An antibody Fv against an SDR family oxidoreductase

The target is an SDR family NAD(P)-dependent oxidoreductase from Mycobacteroides abscessus.

Target sequence: MRVNPSEPRLVVVTGAGSGIGRATAMRFAKRGAHVVVTDLDLDTAIETVDLILAMGRNASAVQLDVTDPAHWADVARYVSIEYGVPDVLVNNAGIALGGPFLKLTPADWDRLL

Starting Fv, with the heavy chain (HC) and light chain (LC) each numbered sequentially: VH: EVQLQESGPSLVKPSQTLSLTCSVTGDSVTSVYWSWIRKFPGNKLEYMGYIGKAGYAVYHPSLKSRISITRDTSKNQYYLQLNSVTTEDTATYYCARGSLEYWGQGTSVTVSS VL: DIVLTQSPATLSVTPGDSVSLSCRASQSIYKLLHWYQQKSHESPRLLIKYATELMSGIPSRFSGSGSGTDFTLSINSVETEDFGMYFCQQALVDLATFGGGTKLEIK

Computed backbone of the complex, before any changes:
């Protein structure tokens, strides 16, 4: 059973390698969620994971270019296989001027959201 | 230029702990994340884990019950400890900088009675 | 885990031949695939990042292609210095995984 959004177990945060996205990822981790930290720069995502581990919490890093629907689809598939369906998706990176996030297959999209 | 050098014993007995040192020059062990990789006889590579900028380590799941990666920032070194070794841990061990662009020379470790 | 399968395991060629080495991922990894060369008694050397980006100082006879699950490293007119092991590595996530390698050897 999924928990309600106020008590998430699995959260994906985009643009989470720095700034507001990093702070958001750390806030969800503090609440006990496993946070999938995503960023265009994998190294900065790893930095955010390092900070979450320092809090005694759980996170993992995944590279993601939010402007590329194919990259989104591949990350969605990976997260589904390794962690399951996320309770919350925080799109903090800002939608770049590219294509819609709806390029995932209907099954992939339904499983993630 | 960044240089990495592994050091430690070339022979370890089964059930003992393997301890290796990576000495880093041309960069700080706190600037990025730093990795340990090993190459088995038969040329298979295994990524063992890394230590992040804040000093927290992430490990390959198959190893996490017996591996430890630590660092000493004053010596600009980071370390691998692998507990309870068996002959299956015989390998060449490499340290490497985060993105794996810079590797040490490797050190050959044999686990044998 | 993301499993990378390299084929062939061994490729025997004569200098001057052109070759292609295959890496297949167990799931789609976008273009997040790197290629390494390891010659005897040396450390691995990064050749190609992100499937297609040739590293500085690597000869132009090397090239990479592919995305998703199927990736290829091509060597145009193999030179004697090219013999050795070639590994692919997924870069989608922080814990890297490597393919089993392809040994390029003289015929």
């Amino acid at each position: 059973m999924r928990v309600n959004p106020s008590e998430p177990r699995l959260v994906v945060v985009t643009g989470a390698g720095s700034g507001i996205g990093r702070a958001t990822a750390m806030r969800f981790a503090k609440r006990g969620a496993h946070v999938v930290v995503t960023d265009l720069d994998l190294d900065t995502a790893i930095e955010t994971v390092d900070l979450i581990l320092a809090m005694g919490r759980n996170a993992s890093a995944v590279q993601l270019d939010v402007t590329d629907p194919a990259h989104w689809a591949d990350v969605a598939r990976y997260v589904s296989i390794e962690y399951g369906v996320p309770d919350v998706l925080v799109n903090n990176a800002g939608i770049a001027l590219g294509g819609p996030f709806l390029k995932l297959t209907p099954a992939d999209w339904d499983r993630l959201l | 230029e960044v240089q990495l050098q592994e050091s430690g014993p070339s022979l370890v007995k089964p059930s003992q702990t393997l301890s290796l040192t990576c000495s880093v020059t041309g960069d700080s062990v706190t600037s990025v994340y730093w990795s340990w990789i090993r190459k088995f006889p038969g040329n298979k590579l295994e990524y063992m884990g890394y230590i992040g900028k804040a000093g927290y380590a992430v490990y390959h799941p198959s190893l996490k019950s017996r591996i430890s990666i630590t660092r000493d920032t004053s010596k600009n070194q980071y370390y691998l400890q692998l507990n309870s070794v068996t002959t299956e841990d015989t390998a060449t061990y490499y340290c490497a900088r985060g993105s794996l662009e810079y590797w040490g020379q490797g050190t050959s470790v044999t686990v044998s009675s | 885990d993301i499993v990378l399968t390299q084929s062939p395991a061994t490729l025997s060629v004569t200098p001057g031949d052109s070759v292609s080495l295959s890496c297949r991922a167990s799931q789609s990894i976008y273009k997040l695939l790197h290629w390494y060369q390891q010659k005897s008694h040396e450390s691995p050397r990064l050749l190609i990042k992100y499937a297609t980006e040739l590293m500085s100082g690597i000869p132009s006879r090397f090239s990479g292609s592919g995305s998703g699950t199927d990736f290829t490293l091509s060597i145009n007119s193999v030179e004697t210095e090219d013999f050795g092991m070639y590994f692919c590595q997924q870069a989608l996530v922080d814990l890297a995984t490597f393919g089993g390698g392809t040994k390029l050897e003289i015929k």

All structures and binding outcomes here are predictions from modeled interfaces, not measurements.

The first mutant is HC Y56S. The tyrosine lies against target L53 and A54, and its backbone hydrogen-bonds to target D50. Predicted affinity is higher, and this becomes the reference. Serine keeps the backbone bond and the L53 contact, and adds hydrogen bonds to the D50 side chain and the backbone of D50 and A54. A small hydroxyl probably suits these exposed polar groups at the helix end.

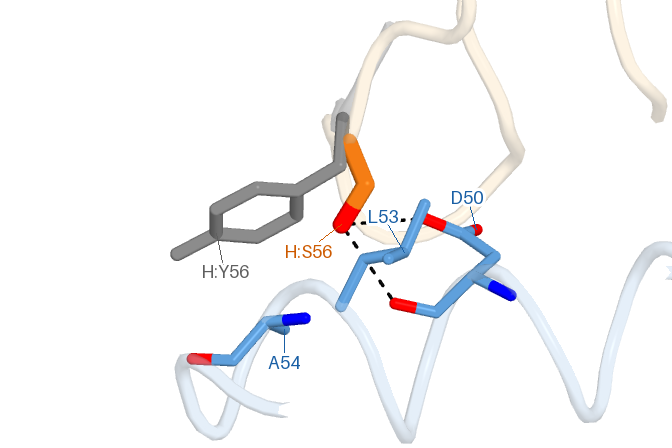
HC Y56S beside target D50, L53 and A54, with the old side chain gray, the new one orange and the target blue. The close-ups each come from a single predicted structure, whose polar contacts are dashed; the discussion ignores those that don't recur across predictions.

Next come LC L92Y and V93Y. Both original residues touch target V62 and Y78, and L92 makes a backbone bond with target Q63. Computed binding goes down sharply. Y92 reaches target D74 and V75, but Y93 loses V62, and the backbone bond between LC D94 and target A61 disappears. Two rings may be too bulky to let this loop sit along the target strand.

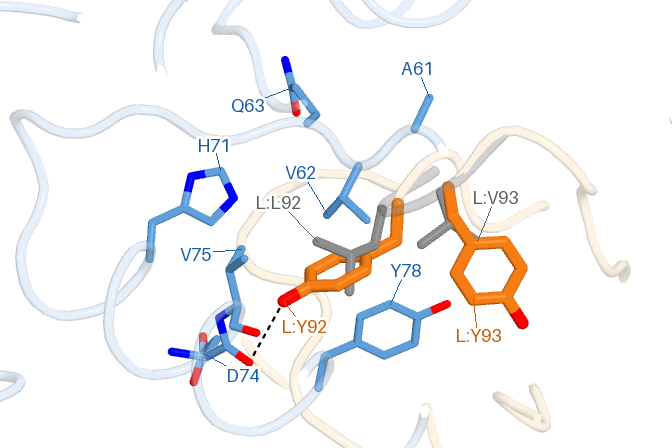
LC L92Y and V93Y with target A61, V62, Q63, D74, V75 and Y78.

HC Y50F and G52P are combined with LC L32F. HC Y50 rests on target I46, G52 grazes target D50, and LC L32 meets target Q63 and H71. The mutant comes out far behind in the prediction. The phenylalanines keep the same partners and proline settles against D50, yet LC V93 loses target V62 and LC D94 loses its A61 bond. Added bulk or stiffness may shift the Fv, though no single substitution can be blamed.

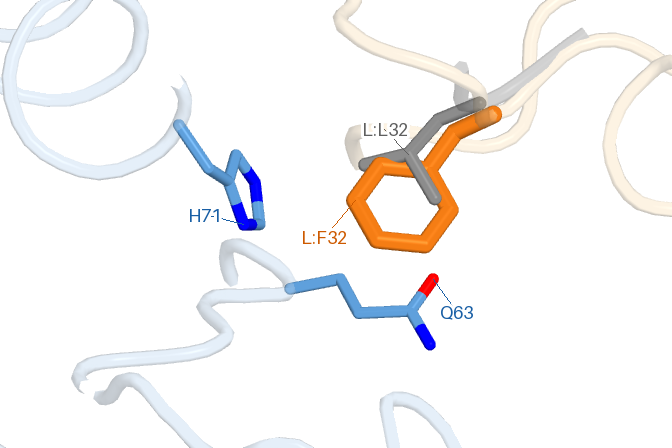
LC L32F with target Q63 and H71.

The next mutant carries HC G55N with LC Y50D and L92E. HC G55 and LC Y50 only brush target D50 and Q63, respectively, while L92 contacts target V62, Q63 and Y78. The set is predicted to be severely damaging. Modeling yields no reliable binding orientation, so contacts cannot explain the result. One possibility is that a carboxylate is costly in the hydrophobic surroundings of LC 92.

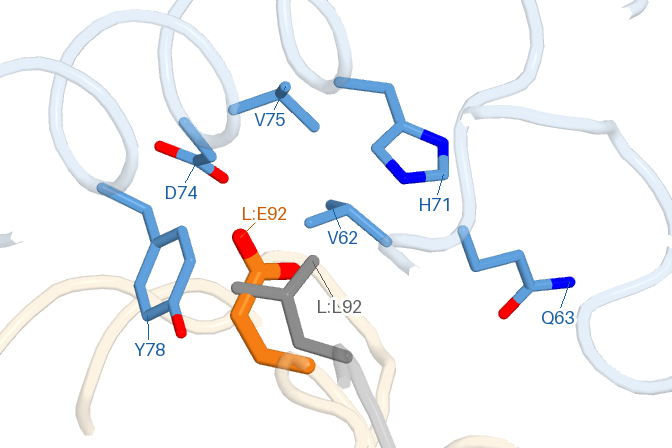
LC L92E, laid onto the earlier design's pose, with target V62, Q63, D74, V75 and Y78.

HC V32I and S56Y are tried with LC Y30N. V32 has no steady contact, and S56 bonds to target D50 and A54. LC Y30 lies along target D68, A70 and H71, hydrogen-bonding to D68 and, through its backbone, to D74. Predicted affinity is essentially unchanged, and the reference stays. N30 preserves both bonds and the H71 contact, HC I32 skims target D43, and Y56 resumes its original contacts. Since serine was favored alone, the other substitutions may offset its removal.

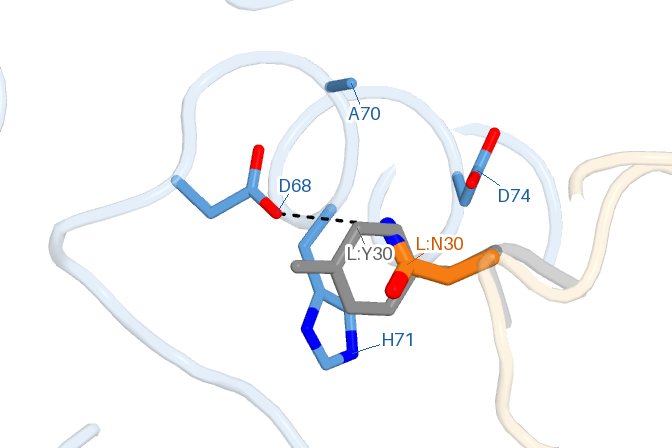
LC Y30N with target D68, A70, H71 and D74.

HC Y33V is paired with LC Y30T. HC Y33 hydrogen-bonds to target D43 and leans on I46, while LC Y30 spans target D68 to D74. Computed binding goes down steeply. V33 scarcely reaches I46, T30 retains only H71, and the LC D94 bond to A61 is lost too. These short, branched side chains seem unable to reach the aspartates that the tyrosines engage.

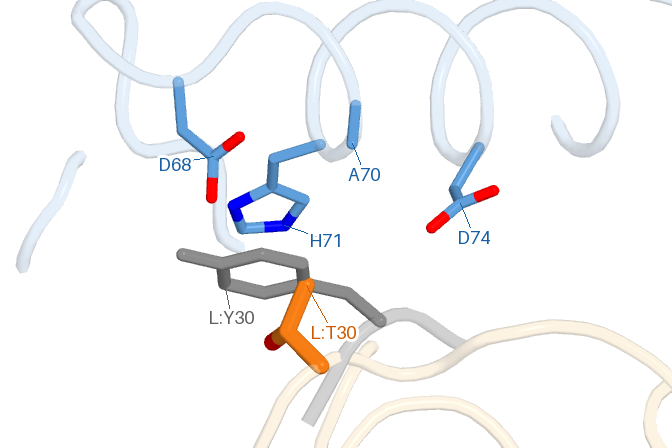
LC Y30T with target D68, A70, H71 and D74.

Now HC Y33A joins LC L92F and D94L. Y33 engages target D43 and I46. L92 and D94 touch target V62 and I46, respectively, and pair their backbones with target Q63 and A61. Predicted affinity is much lower. Alanine gives up D43, F92 lies against target D74, V75 and Y78, and L94 keeps only I46. Both backbone pairings vanish, and hydrophobic contact apparently cannot replace the lost hydrogen bonds.

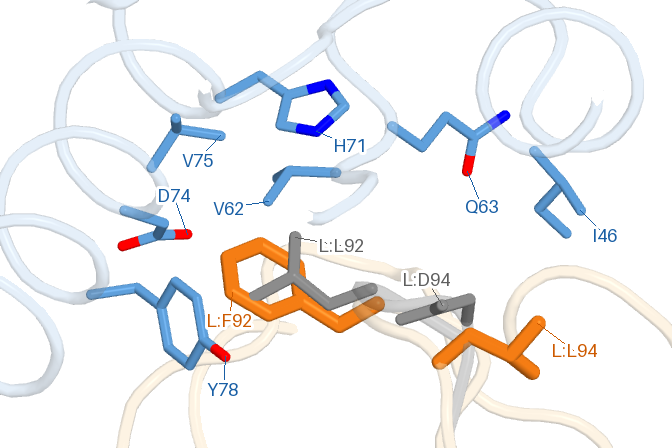
LC L92F and D94L with target I46, V62, Q63, D74, V75 and Y78.

LC Y30G and D94E follow, changing the tyrosine on target D68, A70, H71 and D74 and the aspartate on target I46 and A61. This pair comes out behind in the prediction. Glycine leaves only a faint contact with D74. E94 reaches target S60 and bonds to the A61 backbone through its side chain, but the backbone pairing goes. Either loss could account for the result.

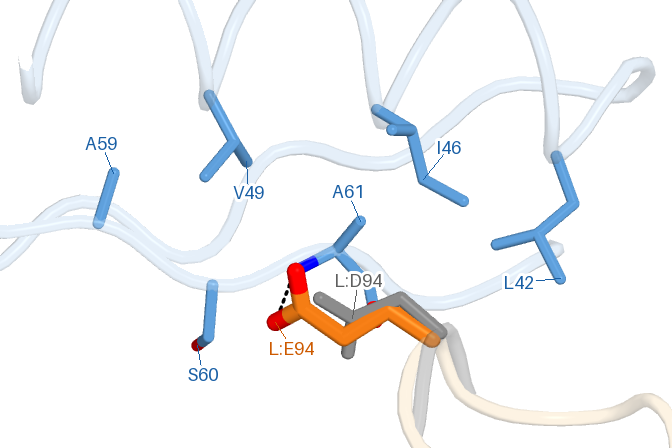
LC D94E with target I46, S60 and A61.

The next mutant has LC Q27I, L32I and D94Q. Q27 grazes target Y78 and I81, L32 touches target Q63 and H71, and D94 sits at target I46 and A61. The combination is predicted to be advantageous, and all three substitutions enter the reference. I27 rests on Y78 and I32 keeps the leucine's partners, although LC L92 leaves Y78 and LC D1 leaves target E82. Q94 retains the backbone pairing, touches S60 and adds a side-chain bond to the A61 backbone. A neutral amide plausibly suits a strand edge better than a carboxylate, but its share of the gain is not isolated.

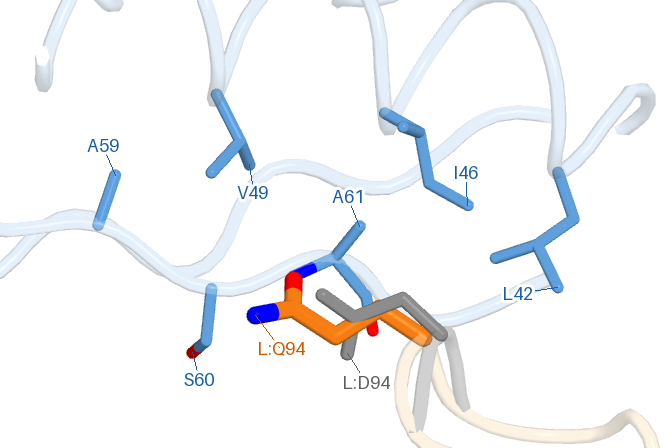
LC D94Q with target I46, S60 and A61.

LC I27F alone replaces the isoleucine resting on target Y78. Computed binding goes down. Phenylalanine spreads across target R77, Y78 and I81, while neighboring LC S28 loses its close fit against target D74. The ring may displace the loop slightly, but the contacts offer no firm explanation.

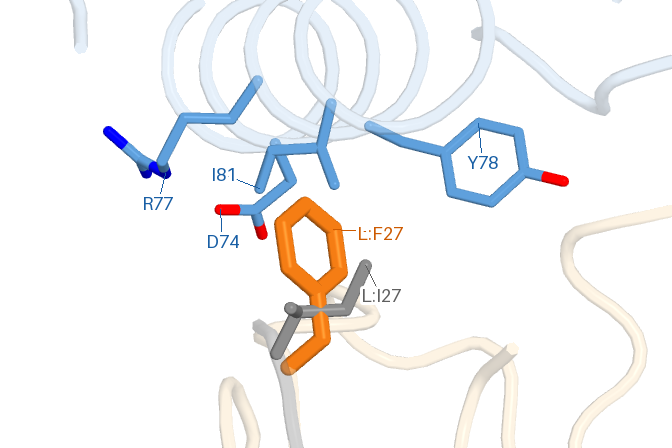
LC I27F with target D74, R77, Y78 and I81.

LC Q94T changes the glutamine that touches target I46 and S60 and bonds to A61. The prediction puts it far behind. Threonine contacts target L42 and I46 and makes no bond to A61. LC V93 also loses V62, and a new bond from LC Y50 to target Q63 does not compensate. This single substitution suggests that holding the strand edge matters greatly.

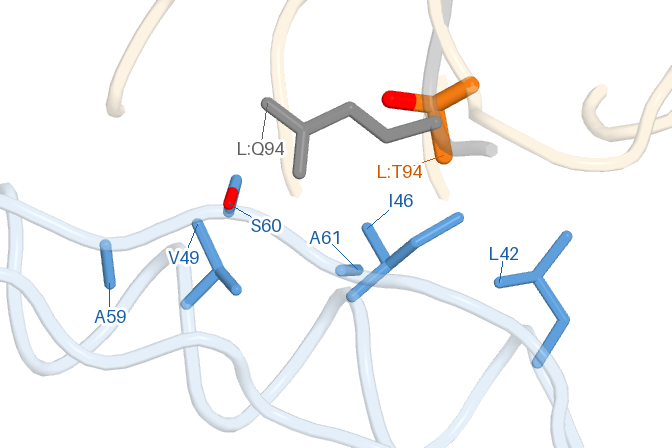
LC Q94T with target L42, I46, S60 and A61.

HC G55R comes with LC S28G. G55 is barely within reach of target D50, whereas S28 touches and hydrogen-bonds to target D74. Predicted affinity is higher, and both substitutions are carried forward. Neither new residue makes more than a glancing contact, so the contacts do not explain the gain. Arginine may complement the acidic surface from a distance, or glycine may relax its loop.

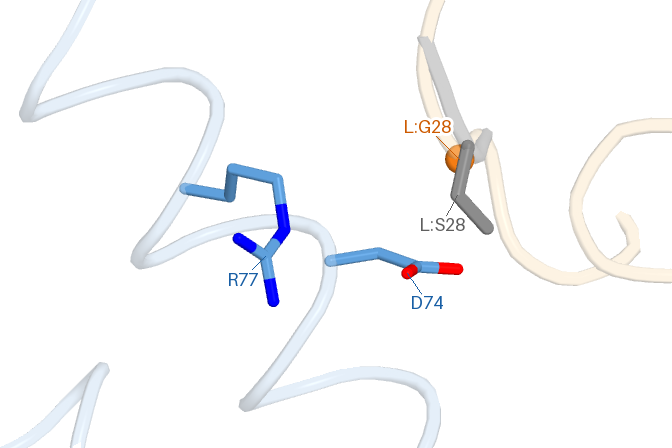
LC S28G with target D74 and R77.

HC S56L is tested with LC G28R and I29V. S56 hydrogen-bonds to target D50 and A54, and both LC residues only skim target D74. Computed binding goes down a long way. R28 forms a salt bridge with D74 and V29 remains peripheral, but L56 keeps only nonpolar contact with L53 and A54. LC I27 and V93 also lose target R77 and V62, respectively. Losing the bonds to D50, including the backbone bond that even tyrosine made, is a likely contributor.

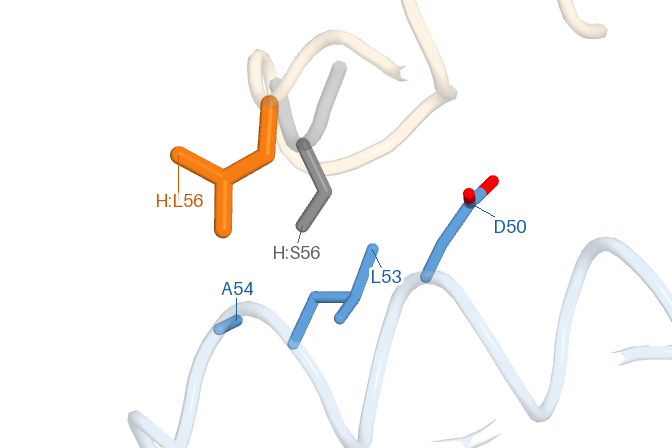
HC S56L with target D50, L53 and A54.

LC I32R alters the isoleucine lying against target Q63 and H71. It is predicted to be damaging. Arginine hydrogen-bonds to Q63 but leaves H71, suggesting that a compact nonpolar group touching both is worth more than that bond.

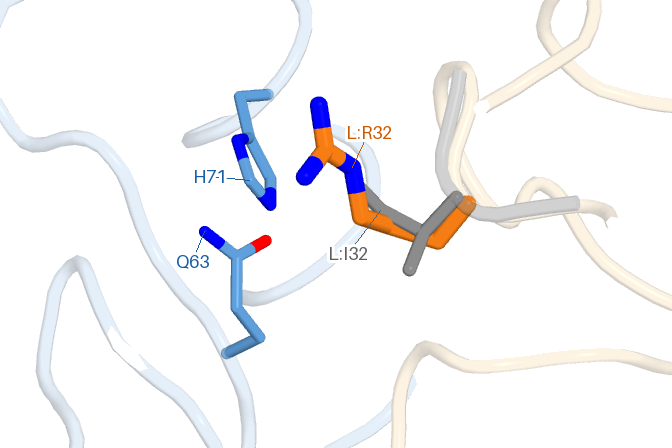
LC I32R with target Q63 and H71.

HC S99T is combined with LC Y30V and L92I. S99 brushes target D43, Y30 engages target D68, A70, H71 and D74, and L92 touches target V62 while pairing with Q63. Predicted affinity is lower. T99 stays marginal, V30 loses D68 and A70, and I92 keeps the backbone pairing but loses V62. The LC losses are the likelier causes, though they cannot be separated.

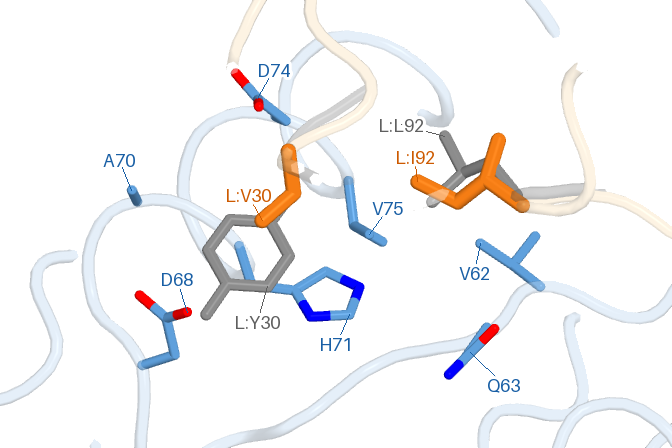
LC Y30V and L92I with target V62, Q63, D68, A70, H71 and D74.

The best design carries HC G55R and Y56S with LC Q27I, S28G, L32I and D94Q. It comes out far ahead of the starting Fv in the prediction, with a confidently modeled interface.

Final sequence: VH: EVQLQESGPSLVKPSQTLSLTCSVTGDSVTSVYWSWIRKFPGNKLEYMGYIGKARSAVYHPSLKSRISITRDTSKNQYYLQLNSVTTEDTATYYCARGSLEYWGQGTSVTVSS VL: DIVLTQSPATLSVTPGDSVSLSCRASIGIYKILHWYQQKSHESPRLLIKYATELMSGIPSRFSGSGSGTDFTLSINSVETEDFGMYFCQQALVQLATFGGGTKLEIK

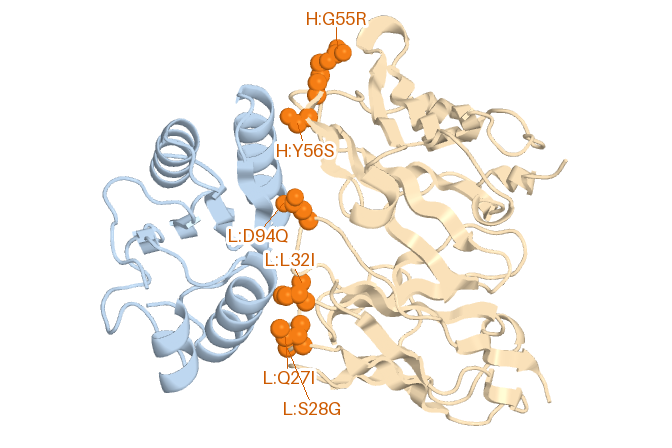
The final complex, with the target pale blue, the binder pale orange and side chains that differ from the start shown as orange spheres.

For this target, the predictions favor a binder that pairs its backbone with the strand at A61 and Q63 and offers hydrogen bonds to the surrounding acidic residues. The LC holds that strand with leucine at 92, valine at 93 and glutamine at 94, and every mutant that loses the backbone pairing with A61 falls behind. LC 30 does best with tyrosine, or perhaps asparagine, able to reach target D68. Aliphatic side chains suit LC 27, against target Y78, and LC 32, against target Q63 and H71. On the HC, the favored arrangement keeps Y33 on target D43 and I46, Y50 on I46, K53 in a salt bridge with target E47, and a small hydroxyl at 56 for target D50.

The predictions argue against aromatic rings at LC 92 and 93, phenylalanine at LC 27, arginine at LC 32 and threonine at LC 94. They also discourage shortening HC Y33 or putting leucine at HC 56, although the evidence there, as at LC 92 and 93, comes only from combined substitutions.